Side chains at an antibody interface with a DUF4936 protein

The surface covered by this antibody Fv was an alanine-rich helix, the loop following it and part of a neighboring strand, all on a DUF4936 family protein from Rubrivivax. Every structure and binding outcome described here came from prediction, and none was measured.

Target sequence: MRRYVYYRVAEGEVGACAEAARAVIASLPFGVELLRRPETRDGLATLMEVHQAPDEDAATDAEARLAAALAPWIVGKRHVERFVPL

Starting design: VH: QITLKESGPTLVKPTQTLTLTCTVSGFSLTLVGVHWIRQPPGKALEWLGVIWILGFTKYNAAFMSRLTITKDNSKNQVVLTMNNMDPVDTATYYCARVNIETTVLLYWGQGTLVTVSS VL: DIQMTQSPSSLSASVGDRVTITCKASQDIEDYLAWYQQKPGKAPKLLIYDASSRQTGVPDRFSGSGYGTDFTFTISSLQPEDIATYFCQQLYRKPLTFGQGTKLEIK

Predicted starting complex, target first:
Amino acid sequence: MRRYVYYRVAEGEVGACAEAARAVIASLPFGVELLRRPETRDGLATLMEVHQAPDEDAATDAEARLAAALAPWIVGKRHVERFVPL
Amino acid sequence: QITLKESGPTLVKPTQTLTLTCTVSGFSLTLVGVHWIRQPPGKALEWLGVIWILGFTKYNAAFMSRLTITKDNSKNQVVLTMNNMDPVDTATYYCARVNIETTVLLYWGQGTLVTVSS
Amino acid sequence: DIQMTQSPSSLSASVGDRVTITCKASQDIEDYLAWYQQKPGKAPKLLIYDASSRQTGVPDRFSGSGYGTDFTFTISSLQPEDIATYFCQQLYRKPLTFGQGTKLEIK
């Protein structure tokens, strides 16, 4: 299962947010890729996490941990999109 | 059961430092942040700041020069320190946390009234 | 910072009346808007989140709507226990900011 998680961060805070995200990601039992949209809008960057979760329990735990750790920098909410293979 | 309870002095003299403690139960401070909000009598709520699970803080710019929020995860305590108190800082002080799924402030302490007067 | 302006500042209505309170944000906050009820000497109680979603345990007579900058809170049929102050709060961006409140009284 793949989860795509995106959210907005003030442009000047992207570095601190990414550092916190990488720290949590390093502790997870599966891979999470952290990406950024190349353009900014109204001083906000869009970040994307691509989760390679093996099951729903692992995915739910990772989301809870990342949401809690990244809350300092998130404008609005984290948006989660779930996909399964065809 | 999730609870938060504010404790500390109810009377503070001008120029003194206020220290309030939020004691939490039913959840871990390693899992969710805690906010501080105050309400002057008869006035709107004012958000003061927040401390998150890894100890990062964010403060309302109006207060940040004299405001510090710290925590001790093992004691289930979050501490608000506000320097140089003034009579206009008289308010009920609340600690609160979000619902993790909705991110809305759902769980509030009962509040503690702090009066600043000579 | 995002300013939240409520209208009216106070309101008097009869039991059974439909009550409407508005909240305007100084900038686009999408639907990141909550409504709270506060009774004297008590902490705020969450009623509505995400502009229109009712919190668990909140009676059906409470509702919210809006998107962007203009939001509405409605009590469809006022009850005696609804005497309180009601206020909005944006959760789009820190600092979190609150409306000044609407004091609701029953005639």

Binder residues carry HC or LC for the heavy or light chain, and unprefixed residues belong to the target. Numbering is sequential along each chain and follows no antibody scheme. Each candidate was built from and compared with the template, the best design up to that point.

The first candidate combined HC W52L, LC D50K and LC R93F, and what we saw was much looser predicted binding. In the template, HC W52 lay against A71 and P72, LC D50 formed a salt bridge with K77, and LC R93 rested on V75. The candidate could not be placed reliably, so blaming the lost ring or repulsion between lysines remained an inference.

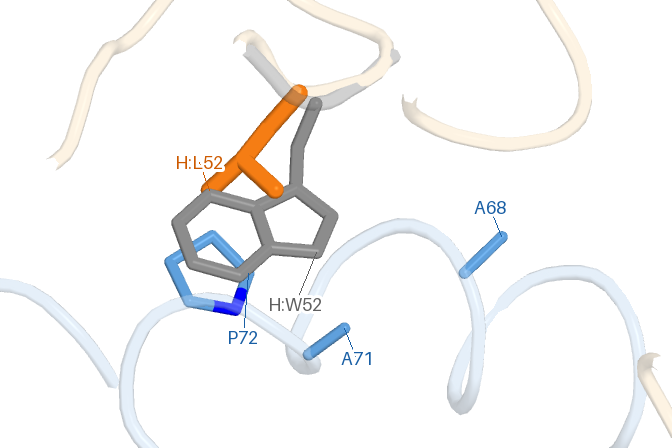
HC W52L overlaid on the template's pose near A68, A71 and P72, with the old side chain gray, the new one orange and target residues blue. Only one of the repeated predictions is pictured each time, with dashes for its possible hydrogen bonds; the text goes by what most predictions agree on, which may be fewer bonds.

From what the model said, HC L31I, HC W52L and LC Y92F together likely diminished binding. HC L31 had only grazed A68, whereas LC Y92 had hydrogen-bonded to R8 and the G76 backbone while covering V75 and G76. Phenylalanine lacks the hydroxyl for the R8 bond, but the pose was again uncertain and no single cause could be assigned.

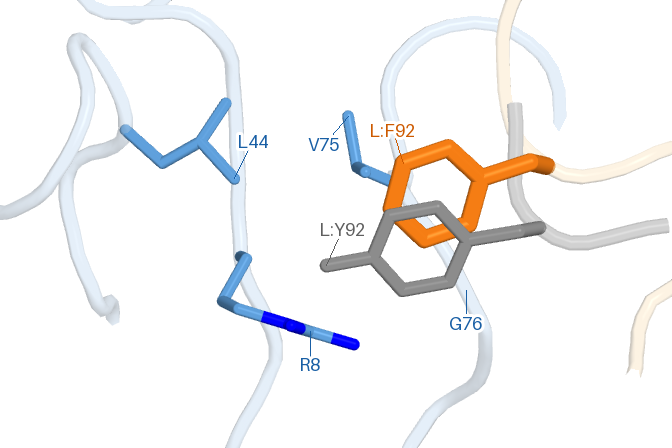
LC Y92F with R8, L44, V75 and G76.

Our calculations indicated that HC E101P was about neutral toward complex formation. Neither residue at this CDR-H3 position made a lasting contact with the target. The hydrogen bond from HC K58 to the P72 backbone and the packing of LC Y92 against G76 disappeared at no evident cost, and the starting design remained the template.

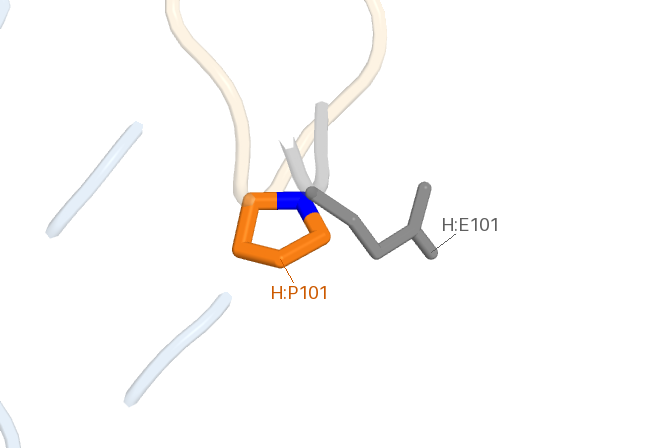
HC E101P, with no target residue near enough to draw.

When HC W52F was introduced, predicted binding became much tighter. The smaller ring in CDR-H2 kept the contacts with A71 and P72, where the helix gives way to the loop, and LC K94 gained a hydrogen bond to the A71 backbone. Phenylalanine may have let the partners settle closer, although one new bond hardly explained so large a gain. This candidate became the template.

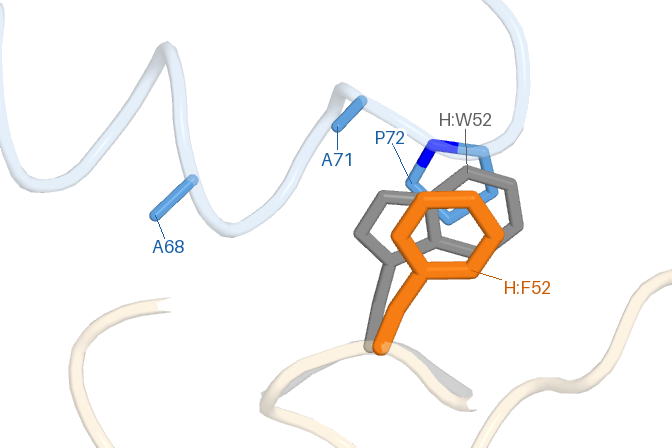
HC W52F with A68, A71 and P72.

According to the model, LC Y32N likely enhanced binding. The CDR-L1 tyrosine had lain across G76 and K77 and hydrogen-bonded to the K77 backbone. Asparagine also hydrogen-bonded to K77, and neighboring LC D31 gained a salt bridge to that lysine. Removing the ring plausibly gave the positive charge better access to the acidic residues nearby. The substitution was carried forward.

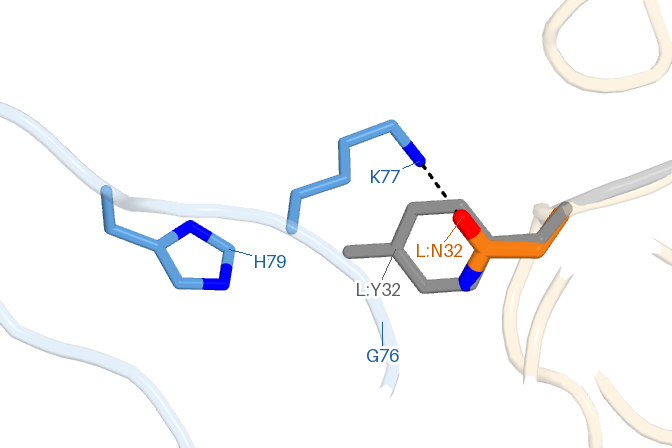
LC Y32N with G76, K77 and H79.

By our calculations, HC F52W, HC F56L and HC E101P together favored complex formation. The restored tryptophan still met A71 and P72, leucine reached both P72 and W73 where phenylalanine had met only W73, and proline now rested against E63 on the helix. HC I100 gained contacts with A67 and A68, and LC N32 with G76, while HC K58 lost its salt bridge to E13. Proline may have stiffened CDR-H3 in a shape suited to the helix, but it had been neutral alone in the starting design, and no one substitution could take the credit. All three entered the template.

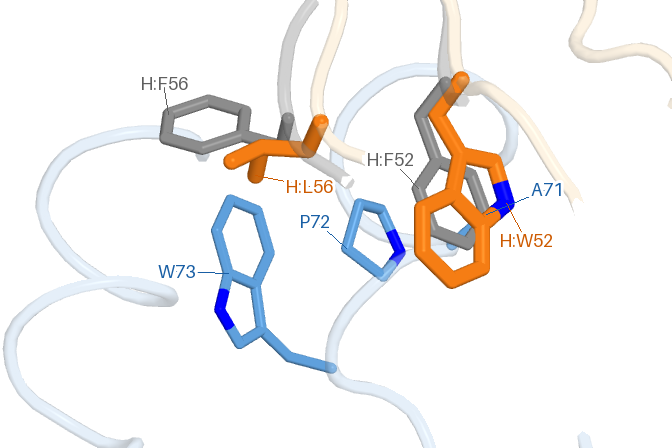
HC F52W and HC F56L with A71, P72 and W73.

With LC R93M introduced, predicted binding held steady. Arginine in CDR-L3 had leaned on V75, which methionine only brushed, and the salt bridge between LC E30 and R8 was lost. Neither contact seemed decisive, and the template was kept.

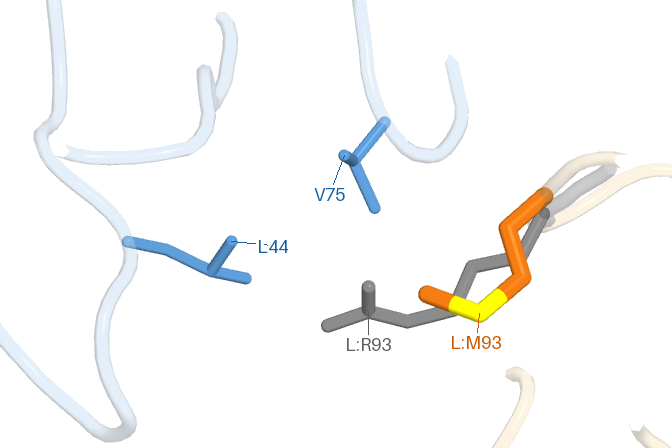
LC R93M with L44 and V75.

The model suggested that HC T103V likely had little effect on binding. Threonine skimmed G76, and the similarly sized valine skimmed G76 and K77. Exchanging a hydroxyl for a methyl probably mattered little at the fringe of the interface, and the substitution was not retained.

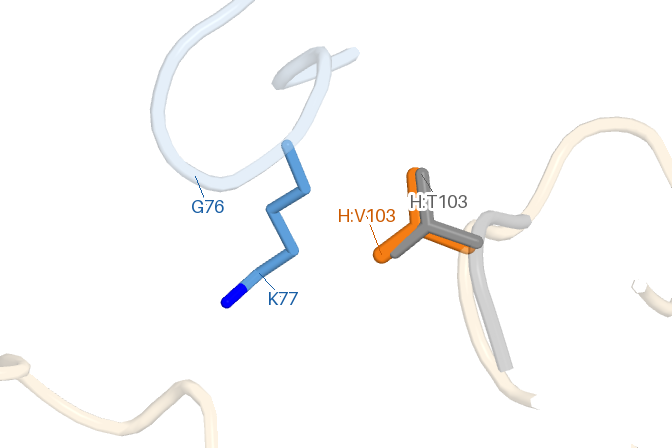
HC T103V with G76 and K77.

Our calculations found LC D50E roughly neutral toward complex formation. The longer CDR-L2 side chain kept the salt bridge with K77 and added packing against it, but LC N32 lost its hydrogen bond to the same lysine. Gain and loss may have canceled, and aspartate stayed.

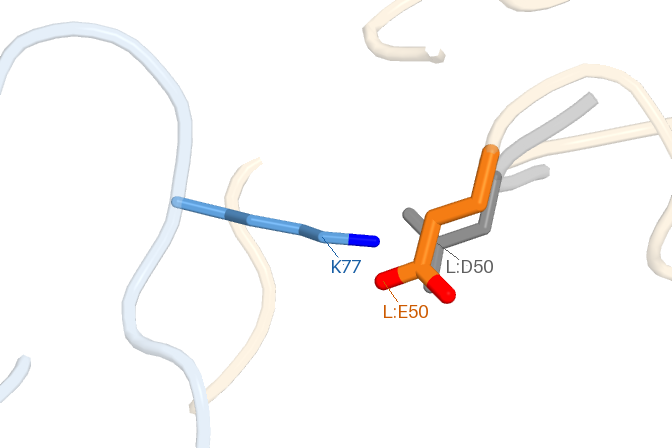
LC D50E with K77.

On introducing HC W52M, we saw much looser predicted binding. Methionine lay against P72 and W73 instead of A71 and P72, and the binder shifted on the target. HC K58 gained contacts with E13 and P72, but HC I53 came off A68, HC L56 off P72 and HC I100 off A67. A flexible chain apparently could not position its neighbors as a flat, rigid ring did.

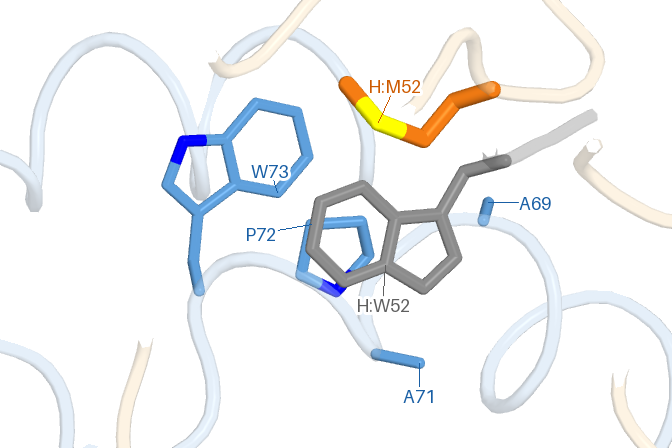
HC W52M with A69, A71, P72 and W73.

From what the model said, HC W52F, HC I100E and LC N32Y together likely diminished binding sharply. Phenylalanine preserved the contacts with A71 and P72. Isoleucine, however, had covered A64, A67 and A68, and glutamate found no stable partner on that nonpolar face. Tyrosine lay over G76 and K77 and hydrogen-bonded to H79, but the LC D31 salt bridge to K77 was gone, as was the HC P101 contact with E63. The glutamate and tyrosine were the likelier causes, since HC W52F had earlier helped on its own.

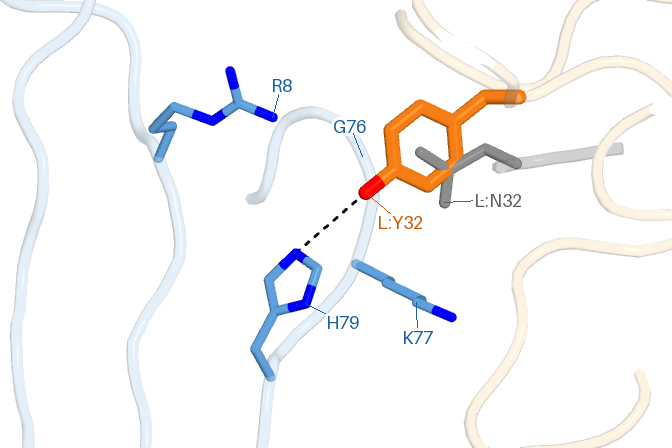
LC N32Y with R8, G76, K77 and H79.

Our calculations indicated that LC N32F strongly disfavored complex formation. Phenylalanine sat against G76 and K77 but could not replace the asparagine's hydrogen bond. LC D31 again lost its salt bridge, and LC Y92 its packing against G76. As with tyrosine, a bulky ring here seemed to obstruct the polar contacts around K77.

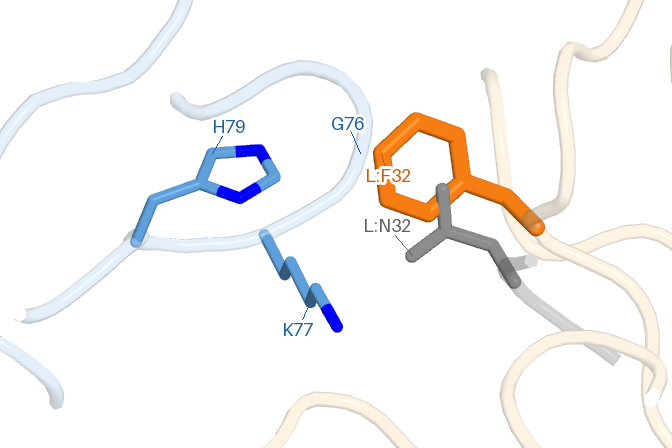
LC N32F with G76, K77 and H79.

When HC W52Y, HC P101N and LC Y92W were introduced, predicted binding stayed about level. The new tyrosine held A71 and P72, while asparagine let go of E63, HC I100 of A67 and A68, and HC L56 of W73. The light-chain tryptophan traded the hydrogen bond to R8 for packing against R8 and L44, keeping the contacts with V75 and G76. Its broader ring may have offset the losses. The template did not change.

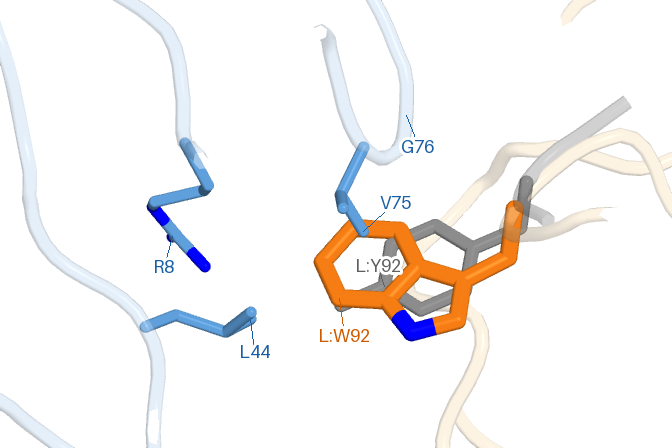
LC Y92W with R8, L44, V75 and G76.

In the model, HC W52Y alone likely left binding much as it was. Tyrosine met A71 and P72 as tryptophan had, and HC K58 gained packing and a backbone hydrogen bond at P72. This suggested that the site needed an aromatic ring more than it needed tryptophan in particular. The template kept tryptophan.

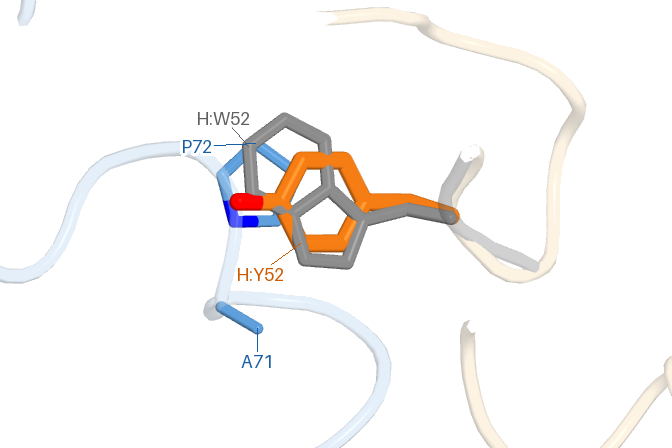
HC W52Y with A71 and P72.

By our calculations, HC W52M, LC Y92Q and LC K94I together greatly disfavored complex formation. Methionine again moved to P72 and W73, the binder shifted, and contacts on the helix were lost. Glutamine kept V75 and the backbone bond with G76 but gave up R8. LC K94 had only brushed A71 and I74, and isoleucine only brushed P72. HC W52M had been enough for a large drop alone, so the cost of the other two was unclear.

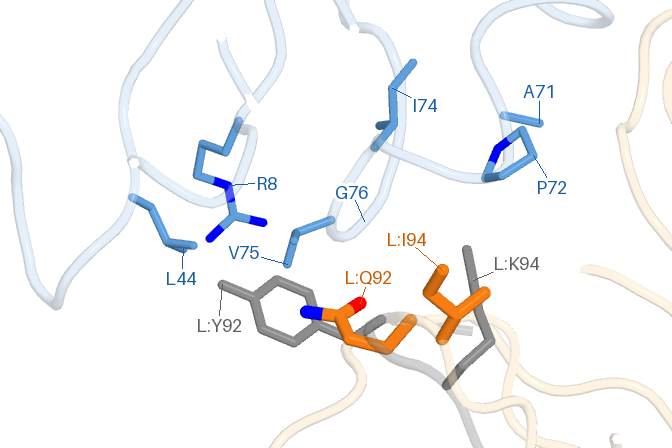
LC Y92Q and LC K94I with R8, L44, A71, P72, I74, V75 and G76.

Introducing HC L31Y, HC W52M and HC T103S gave much looser predicted binding. Tyrosine grazed A68 as leucine had, and serine lost only a marginal contact with G76. Methionine held P72 but not A71, and HC I53, HC L56 and HC I100 shed the same contacts as with HC W52M alone, which pointed to that substitution as the probable cause.

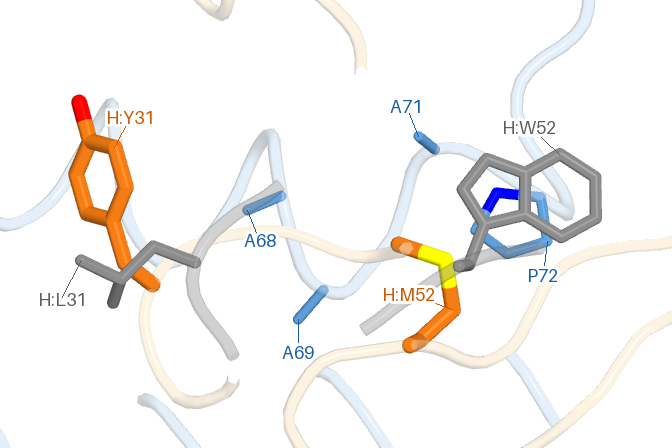
HC W52M and HC L31Y with A68, A69, A71 and P72.

The model suggested that HC L56D, HC P101V and LC D31S together likely weakened binding a great deal. Aspartate scarcely reached P72 and W73, the nonpolar pair that leucine had covered. Valine lost E63, and serine offered K77 a hydrogen bond in place of a salt bridge. HC I100 also left A67 and A68, and LC N32 lost its bond to K77. Packing and charge pairing both suffered, and their shares could not be separated.

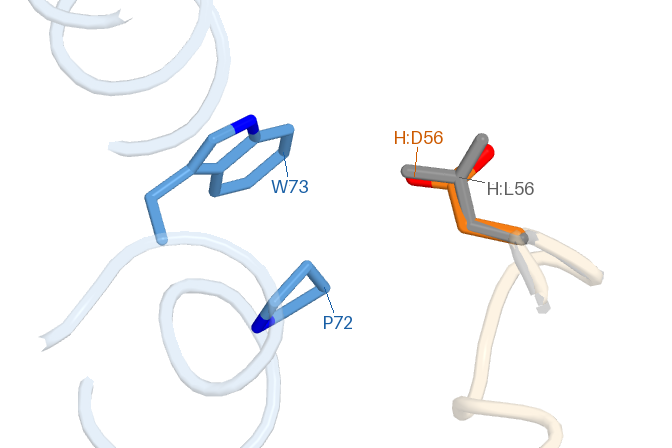
HC L56D with P72 and W73.

Our calculations indicated that HC I53E strongly disfavored complex formation. This CDR-H2 isoleucine had covered A68 and A69. Glutamate still met A68 and hydrogen-bonded to the A69 backbone, but HC I100 lost A67. The new bond probably could not repay the cost of drawing a charge out of water onto alanine methyl groups.

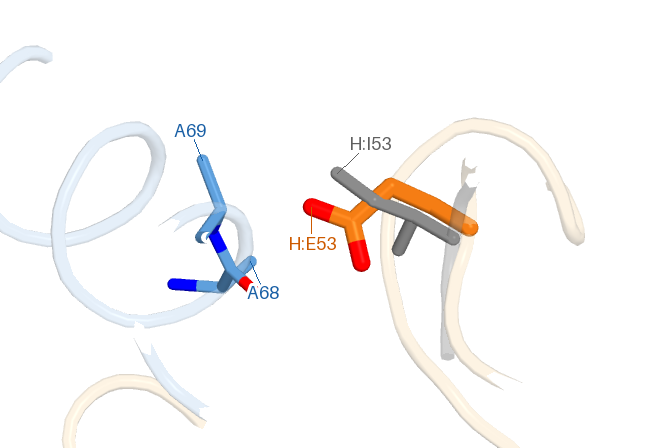
HC I53E with A68 and A69.

The best design overall was the sixth candidate, which differed from the start by HC F56L, HC E101P and LC Y32N. It was predicted to bind far better than the starting design, and its interface was modelled with confidence.

Final design: VH: QITLKESGPTLVKPTQTLTLTCTVSGFSLTLVGVHWIRQPPGKALEWLGVIWILGLTKYNAAFMSRLTITKDNSKNQVVLTMNNMDPVDTATYYCARVNIPTTVLLYWGQGTLVTVSS VL: DIQMTQSPSSLSASVGDRVTITCKASQDIEDNLAWYQQKPGKAPKLLIYDASSRQTGVPDRFSGSGYGTDFTFTISSLQPEDIATYFCQQLYRKPLTFGQGTKLEIK

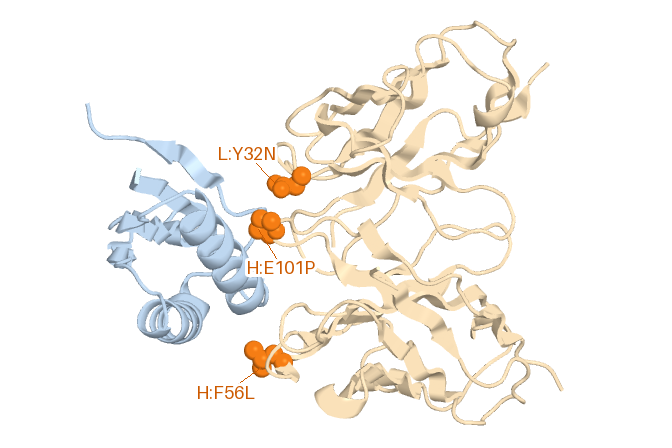
The final complex, with the target pale blue, the binder pale orange and the side chains that differ from the start as orange spheres.

Over the helix and the start of the loop, the predictions favored a nonpolar heavy-chain surface. Its center was an aromatic ring at HC 52 against A71 and P72, where tryptophan, phenylalanine and tyrosine all fitted. Around it, HC I53 and HC I100 covered the helix alanines and HC L56 covered P72 and W73. HC P101 met E63, although its own contribution was uncertain.

Farther along the loop, the predictions favored polar light-chain partners for K77: acidic side chains at LC 31 and LC 50, with the small amide of LC N32 alongside. Tyrosine at LC 92, or possibly tryptophan, spanned R8, V75 and G76, while LC 93 and HC 103 tolerated the single substitutions tried. The choices to avoid, on these predictions, were a nonaromatic side chain at HC 52, a bulky ring at LC 32, and a negative charge against the nonpolar patch, shown directly at HC 53 and suggested by combined substitutions at HC 56 and HC 100.